The target is Proteinase inhibitor I25 cystatin, from Nocardioides.

Target sequence: MKFHRELAYEAGSAEVFAMLADPAFREKVAAAQDVVSIDVTSTPNGEGMSILNDQVQNTAGLPALAKKIAGETTQAIIREEWADATSGTYEIVAPGKPTKATGTVKLVADGGVTRHVFDLEVTVKVPLIAGKLEKLMADNIDAGMSVEHSVGVAWLKGNR

Starting minibinder: MTKKEIVEKIIELFEEYEKLKGINPFKGAFFLIAIAEELVKLDEKTLLEIYEDMKKIVEEEAQ

All structures and binding outcomes described here were computed, not measured.

The first mutant put A36I into the starting binder, and the predicted effect was strongly negative. Alanine 36, in helix 2, had rested against the target's L133. Isoleucine reached I129 as well, but the binder's F14 and E18 lost contacts elsewhere, suggesting that the extra bulk disturbed the fit.

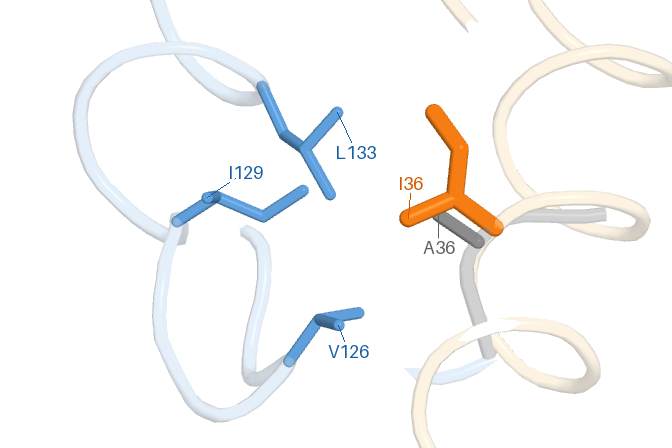
A36I near target V126, I129 and L133, with the old side chain gray, the new one orange and target residues blue. The close-ups each come from a single predicted structure, whose polar contacts are dashed; only those that persist from model to model count as bonds in the text.

Next came E12R with V40A, predicted to be harmful relative to the parent, meaning the best design so far. In helix 1, E12 had formed a salt bridge with target K132, where arginine now brought like charges together. In helix 2, alanine 40 traded valine's contact with target V126 for P127. Either mutation could have been responsible.

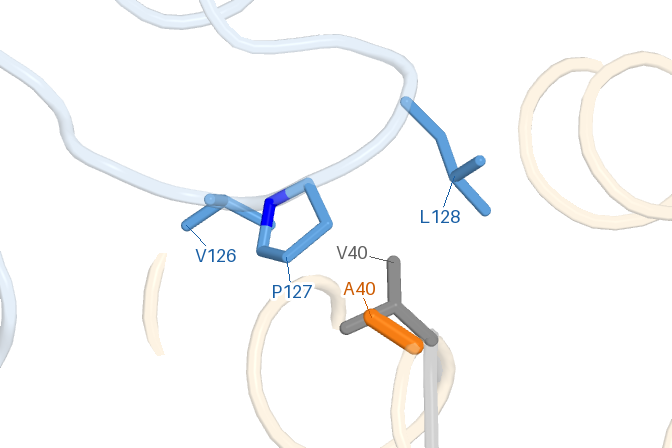
V40A beside target V126, P127 and L128.

E37P with I57L had a strongly negative predicted effect. Position 37 kept target P98 and added V126, while position 57, in helix 3, stayed against P63. Those contacts did not explain the result, though a proline inside helix 2 may have strained it.

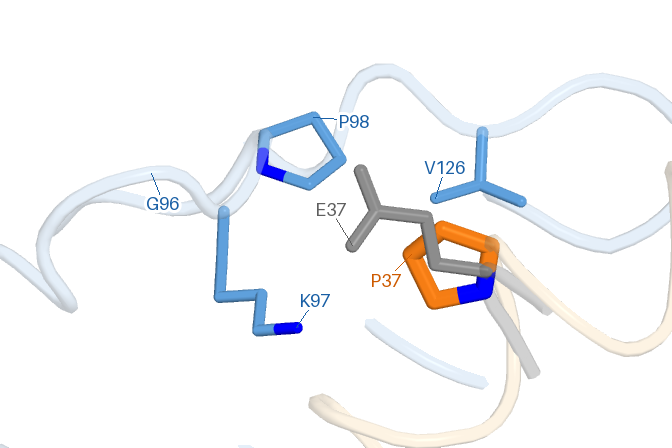
E37P with target G96, K97, P98 and V126.

On its own, F14V was predicted to be harmful. The phenylalanine in helix 1 had covered a hydrophobic patch of target P63, L65, A66 and I69. Valine held no steady contact with the target, probably because it was too short to reach.

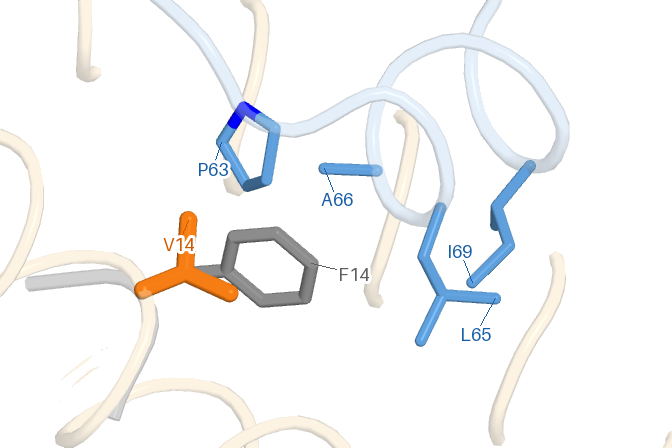
F14V facing target P63, L65, A66 and I69.

For F26W, the predicted effect was positive, and this mutant became the parent. Near the start of helix 2, phenylalanine had only grazed target Q55, Q57 and N140. Tryptophan settled against Q33, I78, I92 and I141 and formed a hydrogen bond with Q55. Its larger ring, with an NH that phenylalanine lacks, seemed to suit this partly hydrophobic, partly polar site. The neighboring binder residue K27 also gained a salt bridge with target D34.

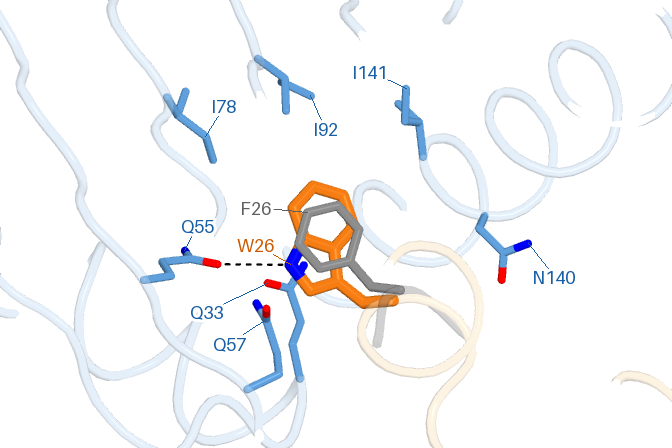
F26W among target Q33, Q55, Q57, I78, I92, N140 and I141.

E38Q was predicted to be harmless but no improvement, so the parent stayed. Glutamate and glutamine both lay against target I69 from helix 2, and the charge apparently mattered little there.

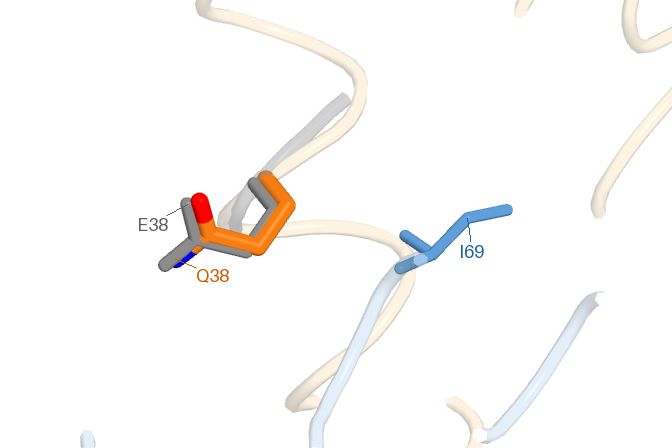
E38Q next to target I69.

The pair A29G and I33L was predicted to be helpful and was carried forward. Both sat in helix 2. Glycine largely gave up alanine's contact with target N140, while leucine 33 kept L133 and exchanged T99 and V124 for M137. The binder's W26 now touched N140, and its N24 bonded to the backbone of target A32. The helix may have settled more comfortably, but neither mutation was tested alone.

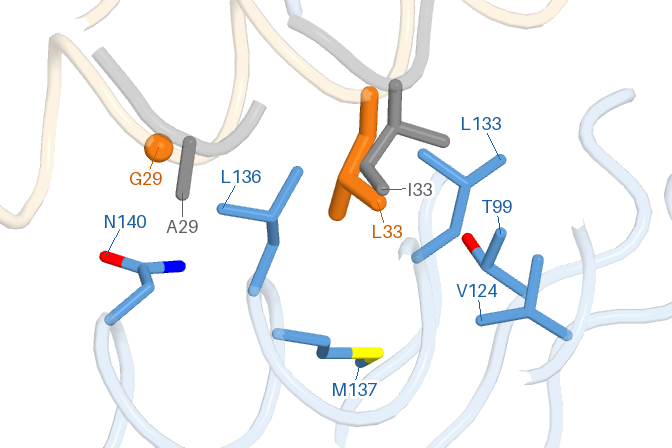
I33L and A29G with target T99, V124, L133, L136, M137 and N140.

L39H with I57M was predicted to be very harmful. In the parent, L39 had leaned on target I69, and I57 on P63 and L65. The mutant could not be placed on the target with confidence, so there were no new contacts to interpret. A polar histidine may have been a poor partner for that hydrophobic patch.

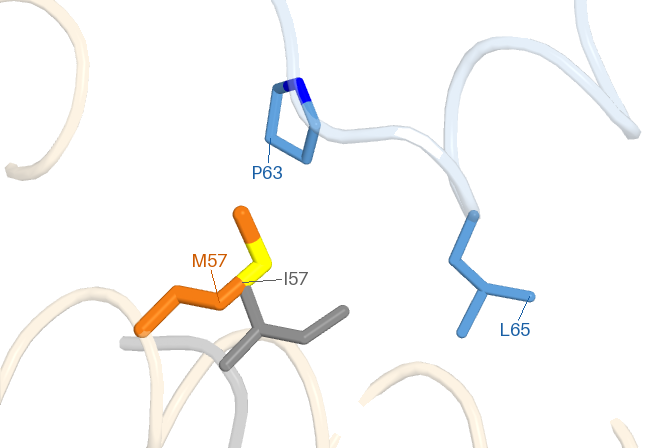
I57M near target P63 and L65.

When I35F was combined with V40R, the predicted effect was strongly negative. Phenylalanine 35, in helix 2, kept target A66 and I69 and added A70. Arginine 40 left V126 and I129 for P127, and helix 1 lost contacts with L65, L128 and K132. Crowding at 35 or the loss of valine's hydrophobic fit could each have contributed.

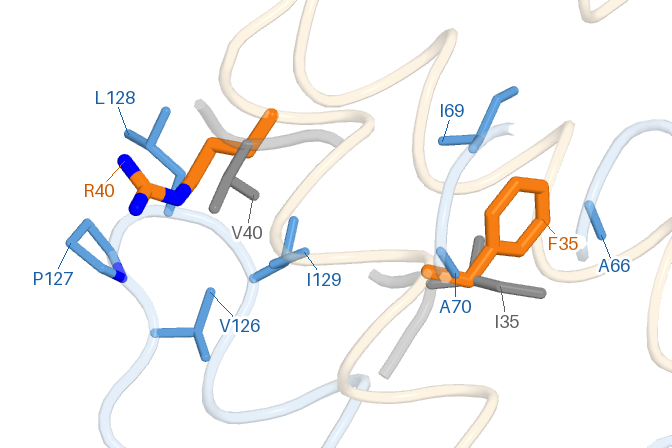
I35F and V40R with target A66, I69, A70 and V126 through I129.

I23Y with G29N was predicted to be very harmful. Isoleucine 23, in the loop before helix 2, had touched target G61 and L62; tyrosine lost L62 but bonded to the backbone of A60. Asparagine 29 made fuller contact with N140 than glycine had. The binder's Y17 and N24 both lost hydrogen bonds to the target backbone, perhaps because the larger side chains displaced this region.

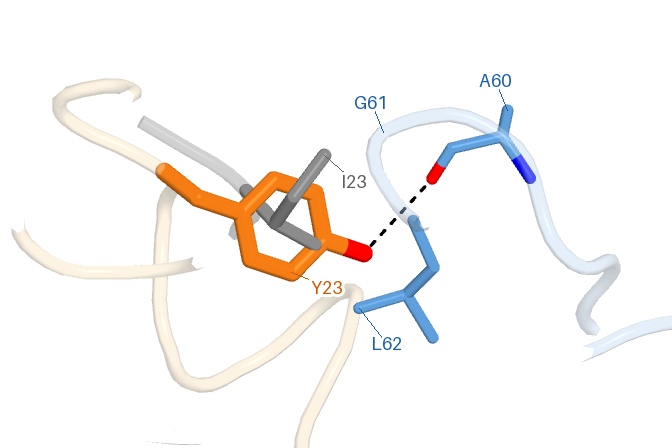
I23Y beside target A60, G61 and L62.

Two methionines, I23M and I35M, together had a negative predicted effect. Position 23 kept target G61 and L62, and position 35 added A70 to A66 and I69, but the binder's Y17 lost its hydrogen bond to G61. The contacts offered little further explanation; isoleucine's compact shape may have fitted better at one or both sites.

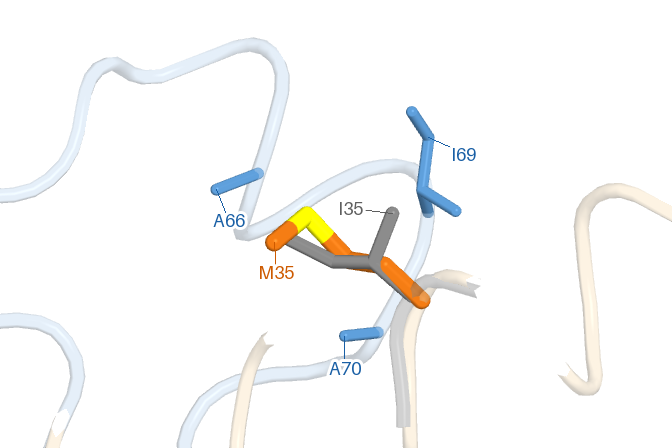
I35M against target A66, I69 and A70.

K27R with A36G was predicted to be helpful, giving a new parent. Arginine preserved lysine's salt bridge with target D34 and its hydrogen bonds to the backbone of N58 and A60, and lay more closely against A60. Glycine 36 merely brushed V126, I129 and L133, while the binder's E37 gained V126. A need for little bulk at 36 would fit both this result and A36I, although the gain could have come from arginine.

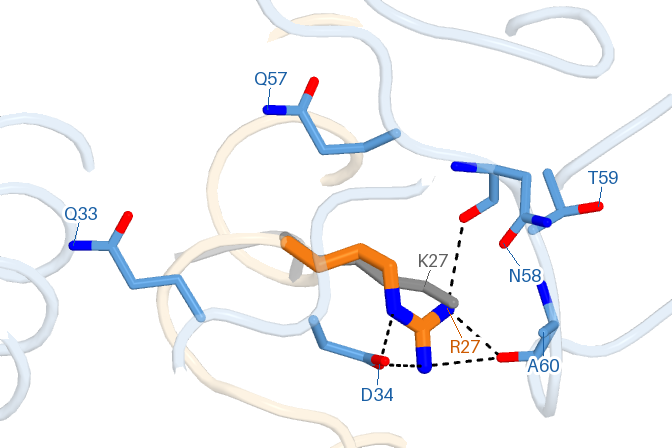
K27R among target Q33, D34, Q57, N58, T59 and A60.

The predicted effect of V40D was negative. Valine had touched target V126 and I129, whereas aspartate kept only V126 and put a charge beside a hydrophobic loop. Alanine and arginine had also appeared here in mutants that fared worse, consistent with a preference for a medium-sized hydrophobic side chain.

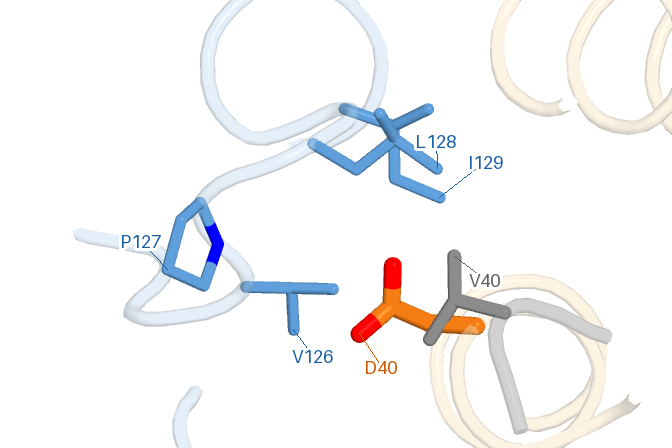
V40D beside target V126, P127, L128 and I129.

K21R came out neutral in the predictions and was not kept. At the end of helix 1, both side chains only skimmed target G61. Backbone hydrogen bonds from the binder's P25 and W26 to target N140 disappeared, without an evident cost.

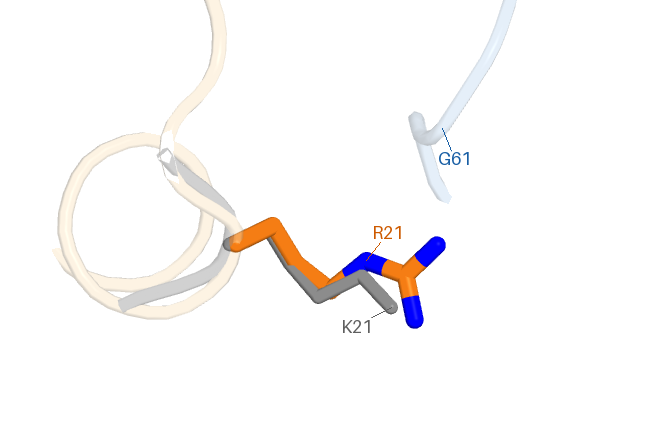
K21R near target G61.

W26Q with E37G was predicted to be severely harmful. Glutamine 26 retained target Q33 and G144 but lost I78, I141 and the hydrogen bonds to Q55 and N140. Glycine 37 gave up a salt bridge with K97 and contact with P98. Given the earlier F26W result, losing the tryptophan probably mattered, but its share could not be separated.

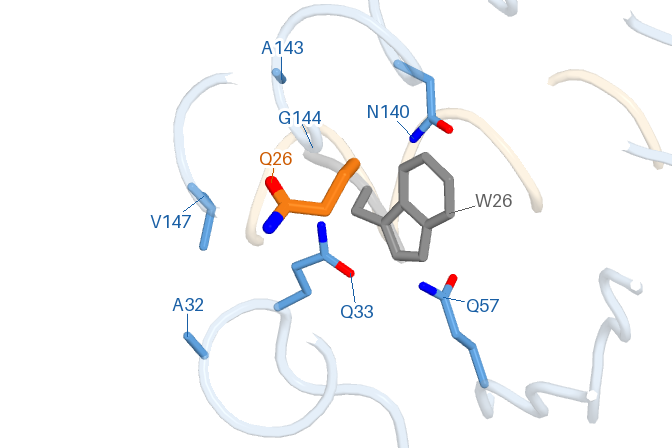
W26Q with target A32, Q33, Q57, N140, A143, G144 and V147.

For A34P, the predicted effect was negative. Alanine and proline alike made only glancing contact with target A70 and T74, but the binder's P25 and W26 lost their backbone bonds to N140. K21R had tolerated that loss, so strain from a proline in the middle of helix 2 seemed the likelier cause.

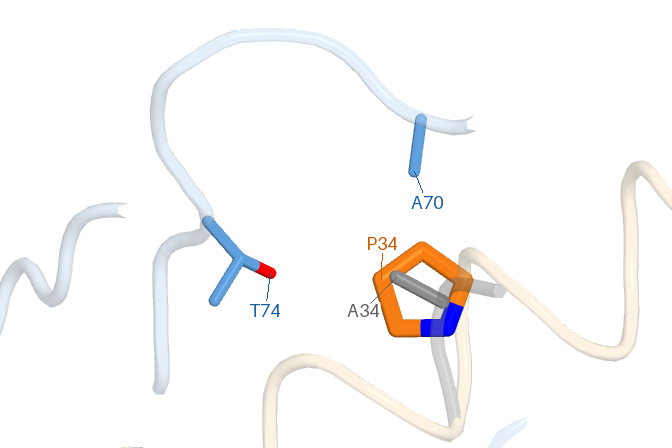
A34P near target A70 and T74.

V7I with Y17F, both in helix 1, was predicted to be harmless, with no gain, and the parent was retained. Position 7 still met target I129, and the ring at 17 still lay against L62 and P63. The tyrosine hydroxyl appeared dispensable in this parent.

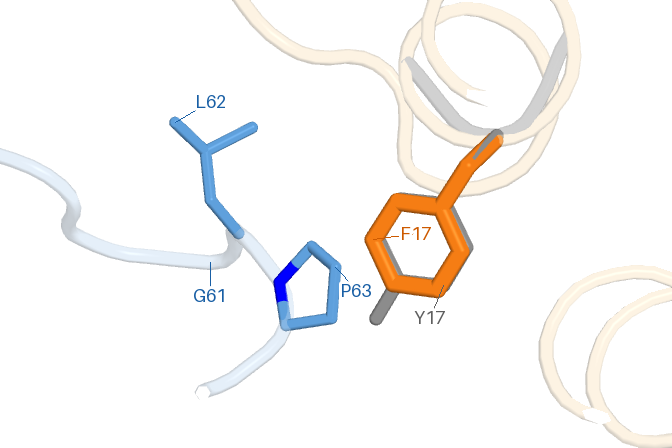
Y17F beside target G61, L62 and P63.

The best design overall carried F26W, K27R, A29G, I33L and A36G, all in helix 2. It was predicted to bind far better than the starting binder, with a confidently modelled interface.

Final sequence: MTKKEIVEKIIELFEEYEKLKGINPWRGGFFLLAIGEELVKLDEKTLLEIYEDMKKIVEEEAQ

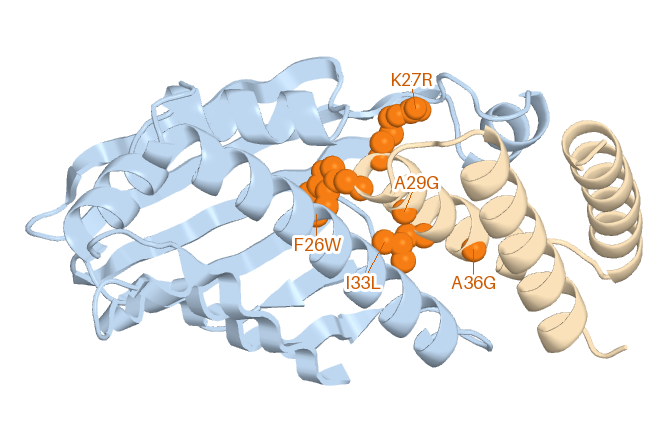
The final complex, with the target pale blue, the binder pale orange and side chains that differ from the start as orange spheres.

Against this target, the predictions favored a binder anchored by helix 2. The clearest preference was for tryptophan at binder position 26, lying against target I78 and I141 and hydrogen bonding to Q55. Beside it, a long, positively charged side chain at 27 reached target D34 and the backbone of N58 and A60, and F31, never varied, made broad contact around T59 and T74.

Hydrophobic side chains carried much of the rest. The predictions favored a large ring at 14 for the target's P63 to I69 patch, supported by I35, L39 and I57, and valine at 40 for V126 and I129. Leucine at 33 and glycine at 29 and 36 were favored too, though only in paired mutations. Glutamates at 12, 15 and 37 complemented target K132 and K97, while positions 7, 17, 21 and 38 accepted conservative swaps.

The predictions argued against bulk at 36, a short side chain at 14, charge at 40 and proline within helix 2. Less certainly, they also disfavored replacing the isoleucines at 23 and 35, enlarging 29, or placing a positive charge beside target K132.